Reading mutations in a minibinder against DarP

The target is the dual-action ribosomal maturation protein DarP: MSPSRSRNQTELDEEDYGPSRTQQRREALAVLALASQLVAMQPSRLAKLELPDDVREEITRTRNITAHIAHKRQLAFLAKVMRRYEDEVFASVRAELGENREKQRQENAAMHRLEAMRDRLINEEEAALSELISEHPQVDRQHLRSLVRKARIEKETPNKPPRAYREIFQLLKDLAGNKQDDTGESADIDHEGDDVQA

The starting design is a 78-residue minibinder: QETYDEVFIFLADRASDEQFELLESMIIEMSTEELFGIIQRFLSIVGVESVYDMSYEDLQEVFASMEEAFDEWEEENQ

Modelled complex:
């Protein structure tokens, strides 16, 4: 691992661990990164975290600041308040944020595979289609061919909305079964809530 | 740094049907430069270097902000 130490930006880049002063700076930057994540977090998720009351109050104050310079200053103050506590106080918060990041990475990798297959359908046509059909025999072959042809026309047309291109992605996503795990849309619905509509 | 096309396709792929209708209206009515400027502005406010770093909630906020910006643009460009 190469050290990279010439930067003096506000970025929270990795630094080599060395003498204790370098470690102290890296720890302070890690707390600042955590503070930034908490301020950016959706209020409903923030409410579920176990946070000290003064930290929670300071997050709220920071969120209420719209001027960018003042916001950055308040963020630094929030990080200072957080550093008054032992690292263990924020351990569960860091673990939850780490789980969300890993879930995000896994989802992104799955989406990249779908994007790649879409491009193969457009560029390789029948070869990619045959492979997809062998894995998913239920696919409407004629519909998919129509979408691929429309997507190629869209790509060649300036400022044409990529409707067919998107529809191919949505179709591939549905075939992979990803749509329900990430949205919580149908698998965890309240059964009693649905009988109120017609 | 993603290109305009990459950012737009990312948004289109992950848009709900209603959000995609917004994107369609924007691409049809606005210049590419106007649309990209709006998208880049809100991505900058979210503070990510790549669109793939956005959470689902970040994405929803970007779409809501784009809708407001498009409404304002429509009022100015009747």

All structures and outcomes below are computed predictions, not measurements.

Problem: Can you tell whether the binder mutation Asp13Asn damages the interface with DarP?

Solution: Yes, predicted binding suffers greatly. In the binder's first helix, Asp13 forms a salt bridge with target Arg118, rests against Phe169 and has a backbone hydrogen bond with Gln170, although DarP's like-charged Glu115 lies close. With asparagine, no reliable pose emerges. Asparagine is similar in size but neutral, which suggests that the charge matters. The starting design remains the parent sequence, the best so far, on which each new design is built.

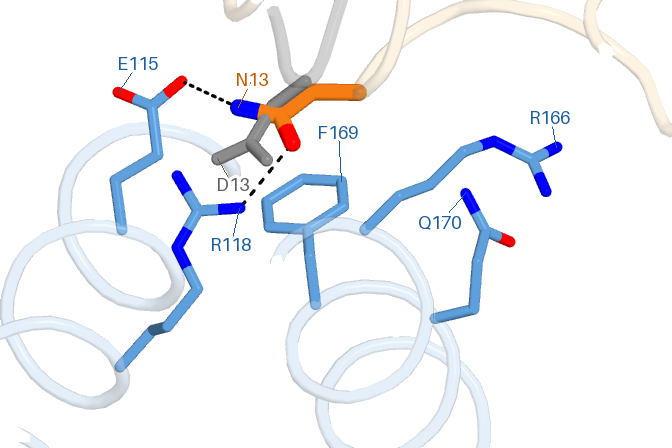
Asp13Asn, with the old side chain gray, the new one orange, and target residues including Glu115, Arg118 and Phe169 blue. The close-ups each come from a single predicted structure, whose polar contacts are dashed; the text goes by what most predictions agree on, which may be fewer bonds.

Problem: Determine whether Asp13Trp/Phe20Ile retains, exceeds or falls short of the binding of the parent sequence.

Solution: It is predicted to fall far short, and the binder cannot be placed with confidence. Tryptophan removes the charge that paired with target Arg118, while isoleucine replaces a second-helix ring that lay against target Pro162, Arg163 and Arg166. Their separate costs are unknown.

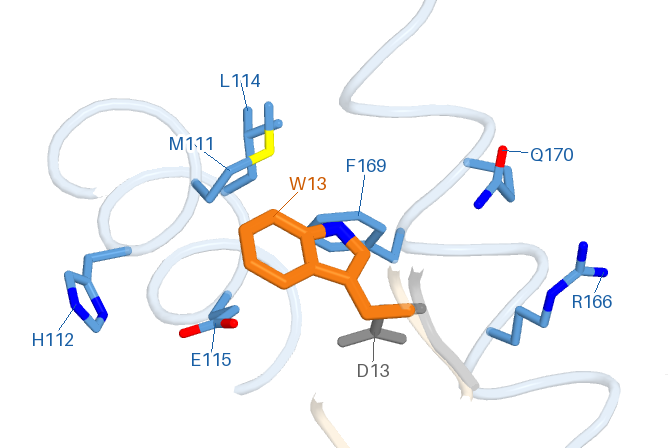
Asp13Trp laid onto the parent's pose, near target Glu115, Arg166 and Phe169.

Problem: Hypothetically, would Asp13Gly/Arg14Lys make this binder worse or better?

Solution: Far worse, by prediction, with no dependable pose. Binder Asp13 and Arg14 formed salt bridges with target Arg118 and Glu115, respectively. Lysine stays positive, but glycine gives up the acid and may loosen the helix. Either mutation could contribute.

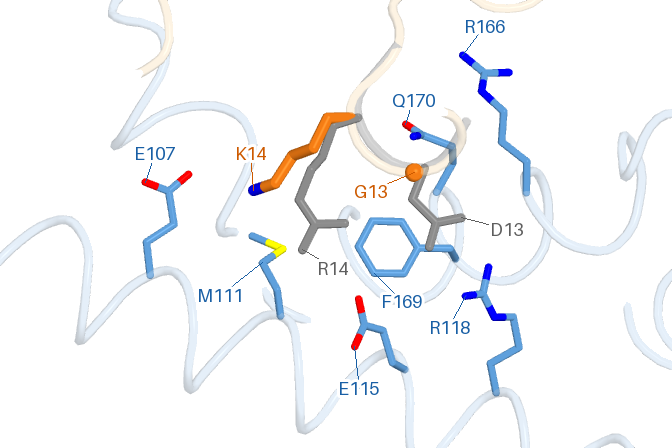
Asp13Gly/Arg14Lys laid onto the parent's pose, near target Glu115 and Arg118.

Problem: Might you tell me whether Glu49His makes this a weaker binder?

Solution: Yes, it is expected to be much weaker. Binder Glu49 sits in a loop without lasting target contact, yet histidine there leaves the pose uncertain. The contacts do not explain this.

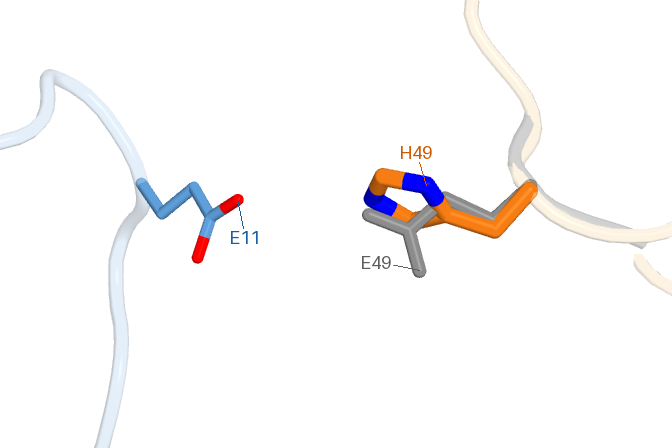
Glu49His laid onto the parent's pose, with target Glu11.

Problem: Could Asp13Glu/Ile27Gln boost affinity for DarP?

Solution: No, predicted affinity drops sharply, and no convincing complex appears. Glutamate keeps the charge facing target Arg118 but reaches farther. Glutamine puts a polar group where Ile27, in the binder's second helix, lay against target Pro161. Either could spoil the fit.

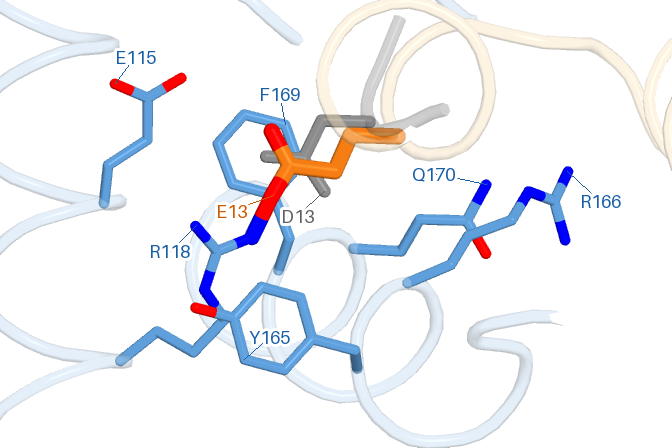
Asp13Glu beside target Glu115, Arg118 and Phe169.

Problem: Consider Glu68Phe. Does it raise, lower or preserve binding?

Solution: It raises predicted binding. The pose shifts, but neither residue at this position in the binder's fourth helix touches DarP consistently, so direct contacts offer no explanation. Removing a charge from a very acidic binder may help indirectly. Glu68Phe joins the parent sequence.

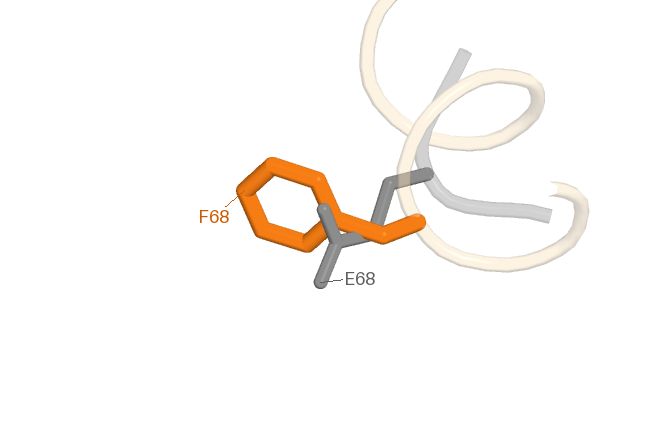
Glu68Phe, with no target residue close enough to draw.

Problem: Would you say that Asp13Tyr damages the interface?

Solution: Yes, modelled binding suffers badly, and the binder finds no reliable placement. Tyrosine might seem a suitable neighbour for target Phe169, but it cannot replace aspartate's salt bridge to target Arg118, and its ring may be too bulky.

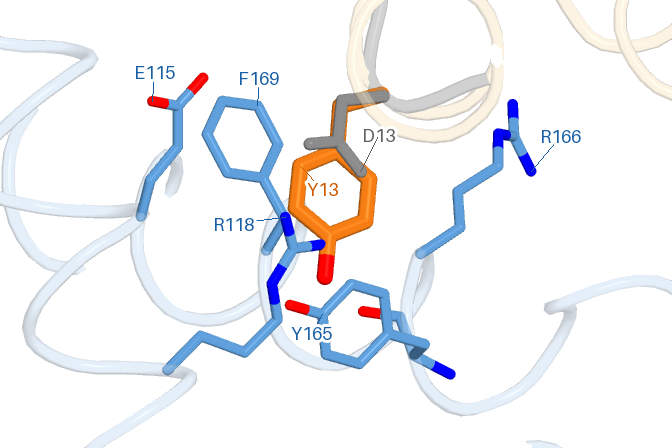
Asp13Tyr laid onto the parent's pose, near target Arg118, Tyr165 and Phe169.

Problem: Decide whether Arg41Glu matches, exceeds or falls short of the parent sequence.

Solution: Its computed binding falls short. Arg41, in the binder's third helix, had no steady partner, whereas glutamate forms a salt bridge with target Arg25. The pose moves, bringing binder Ile27, Phe42 and Ser55 against target Asn159, Leu29 and Arg101, respectively. However, binder Tyr52 loses its backbone hydrogen bond to target Gln104 and its packing against Asn108. New contacts alone do not guarantee a better design.

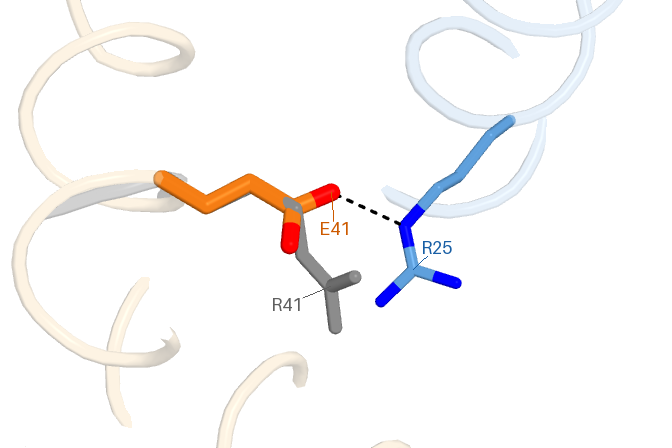
Arg41Glu and target Arg25, with the parent laid onto the new pose.

Problem: Would Glu67Asp make binding worse or better?

Solution: Neither, as predicted binding is about the same. The pose shifts, but this acid in the binder's fourth helix has no stable target contact at either length, which may be why shortening it matters little. The parent sequence stays.

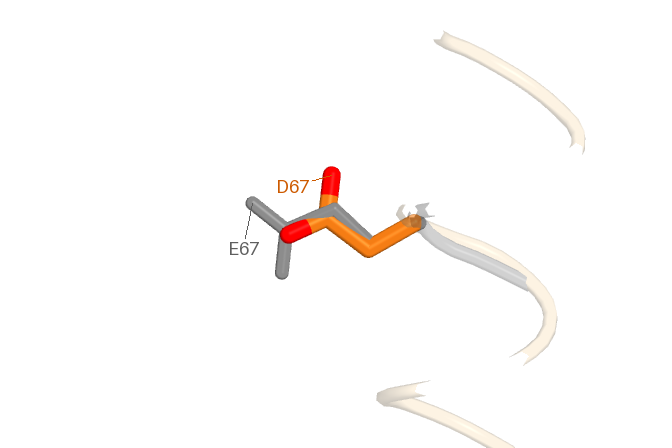
Glu67Asp, with the parent laid onto the new pose and no target residue near enough to draw.

Problem: I wonder whether Ser16Gly weakens the binder.

Solution: It is predicted to be roughly equivalent. This binder loop residue only grazes target Arg166, as serine or as glycine, despite a shift in pose. The hydroxyl seems dispensable, but the mutation is not kept.

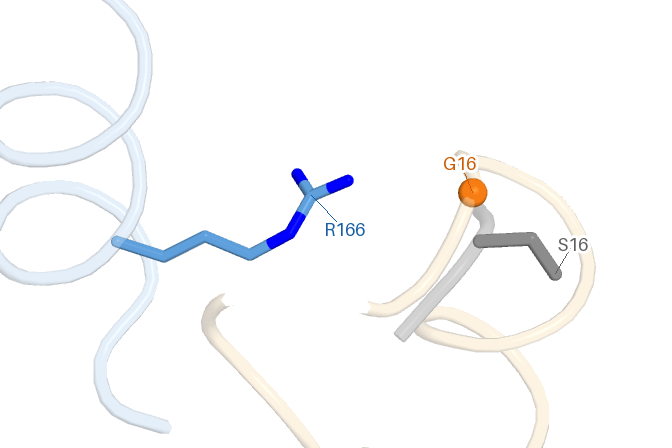
Ser16Gly beside target Arg166.

Problem: Could Asp13Glu on its own boost binding?

Solution: No, computed binding falls steeply, with no trustworthy pose. The charge is unchanged and the side chain only a methylene longer. The site by target Arg118 and Phe169 therefore appears to need aspartate's reach as well as its charge, perhaps because target Glu115 is so close.

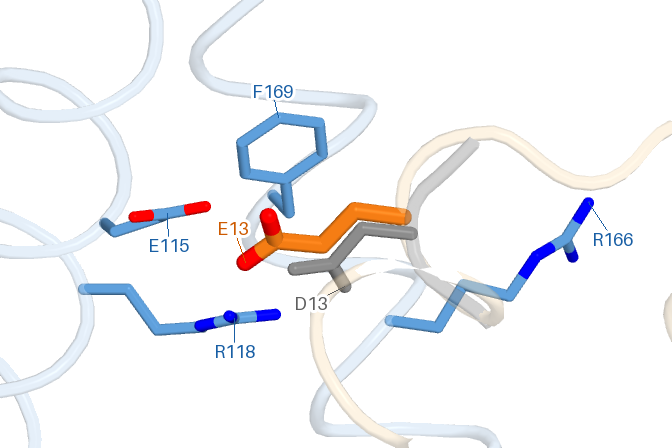
Asp13Glu laid onto the parent's pose, near target Glu115, Arg118 and Phe169.

Problem: Consider Arg41Glu/Glu67Asp. Does the pair raise, lower or preserve binding?

Solution: It lowers predicted binding. Neither position holds a target contact before or after, so this time binder Glu41 lacks the bridge to target Arg25. In the shifted pose, binder Glu57 meets target Ala40, while binder Tyr52 loses its backbone hydrogen bond to target Gln104. The outcome resembles that of Arg41Glu alone.

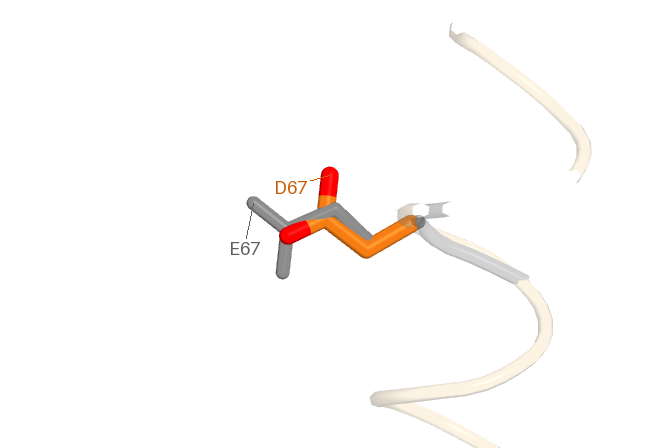
Glu67Asp, with the parent overlaid on the new pose and no target residue within drawing range.

Problem: Can you tell whether Ile27Val damages the interface?

Solution: No, binding is expected to hold about level. The smaller valine still lies against target Pro161 and, as the pose adjusts, also meets Asn159. Either branched hydrophobic side chain seems to suit the proline ring. The parent sequence keeps isoleucine.

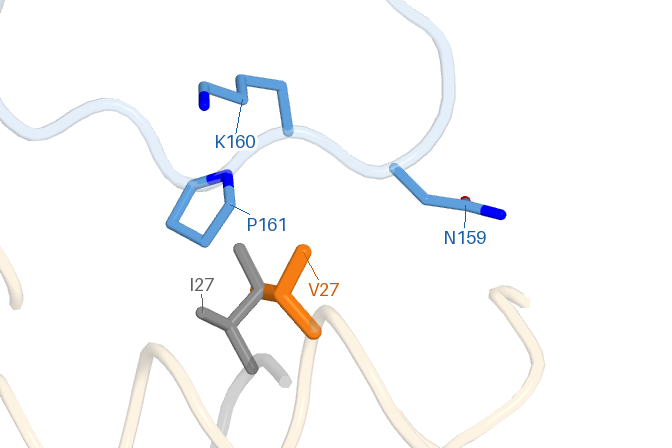
Ile27Val beside target Asn159, Lys160 and Pro161.

Problem: Determine whether Arg41Glu/Glu61Ala retains, exceeds or falls short of the parent's binding.

Solution: It is predicted to exceed it by far, and both mutations enter the parent sequence. Neither old residue had a steady target contact. In the new pose, binder Glu41 pairs with target Arg25, while Ala61, in the binder's fourth helix, nestles against target Ala33 and Gln37 and has a backbone hydrogen bond with Ser36.

Elsewhere, binder Ala12 and Ser16 gain contacts with target Arg166, and binder Ile27 with target Asn159. Binder Phe8 leaves target Pro162, and binder Tyr52 loses the same contacts as with Arg41Glu alone, so those losses need not be costly. Since Arg41Glu alone fares worse, Glu61Ala makes the difference here, probably because a small neutral residue lets the helices approach. Whether it would help without Glu41 is untested.

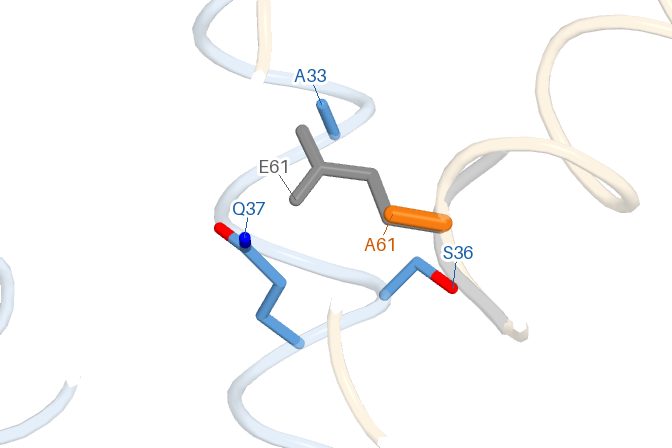
Glu61Ala with target Ala33, Ser36 and Gln37, the parent laid onto the new pose.

Problem: Hypothetically, would Tyr56Pro/Glu67Asp make the binder worse or better?

Solution: Neither, for modelled binding is about unchanged. Binder Tyr56 touched target Ala40 and Asp194, hydrogen bonding to the latter's backbone. Proline, often tolerated at the start of a helix as here, meets target Gln104 instead. Binder Glu67 by now has a hydrogen bond to target His68 and a salt bridge to Lys72, and aspartate keeps both, though it no longer packs against His68. Binder Ser55 moves from target Gln104 to Asn100, and binder Ser16 loses its backbone hydrogen bond to target Arg166. These exchanges may balance, and neither mutation is kept.

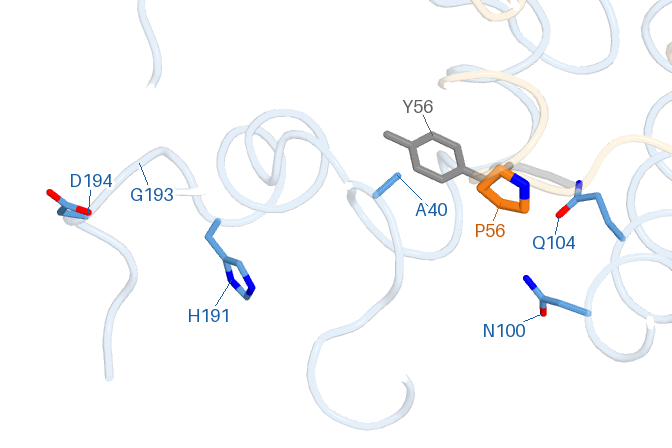
Tyr56Pro among target Ala40, Asn100, Gln104 and Asp194.

The best design carries Arg41Glu/Glu61Ala/Phe68 in place of Glu68, and is predicted to bind far better than the start, with a confidently modelled interface: QETYDEVFIFLADRASDEQFELLESMIIEMSTEELFGIIQEFLSIVGVESVYDMSYEDLQAVFASMEFAFDEWEEENQ

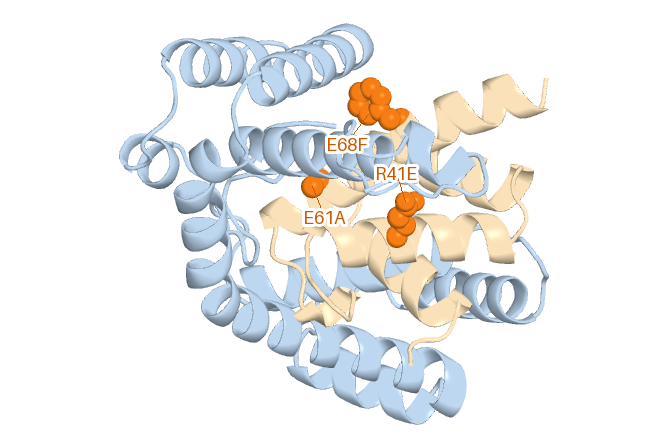
The final complex, with DarP pale blue, the binder pale orange and the side chains that differ from the start as orange spheres.

The predictions favor aspartate at binder position 13, facing target Arg118 and Phe169. Every design that replaces it fares far worse, even with asparagine or glutamate alone. Nearby, binder Arg14, Asp17 and Glu24 complement target Glu115, Arg166 and Arg163. The binder's hydrophobic Ile9, Phe20, Ile27 and Ile28 cover target Pro161 and Pro162, with valine also acceptable at 27.

They also favor a small alanine at binder position 61 against target Ala33 and Gln37, together with binder Glu41 opposite target Arg25. In that pose, binder Phe68 lies against target Leu32, Lys72 and Ala76, and either acid at binder position 67 reaches Lys72. Binder positions 16 and 56 appear more forgiving. The changes to avoid are replacing Asp13, putting histidine at 49, and introducing Glu41 while Glu61 remains.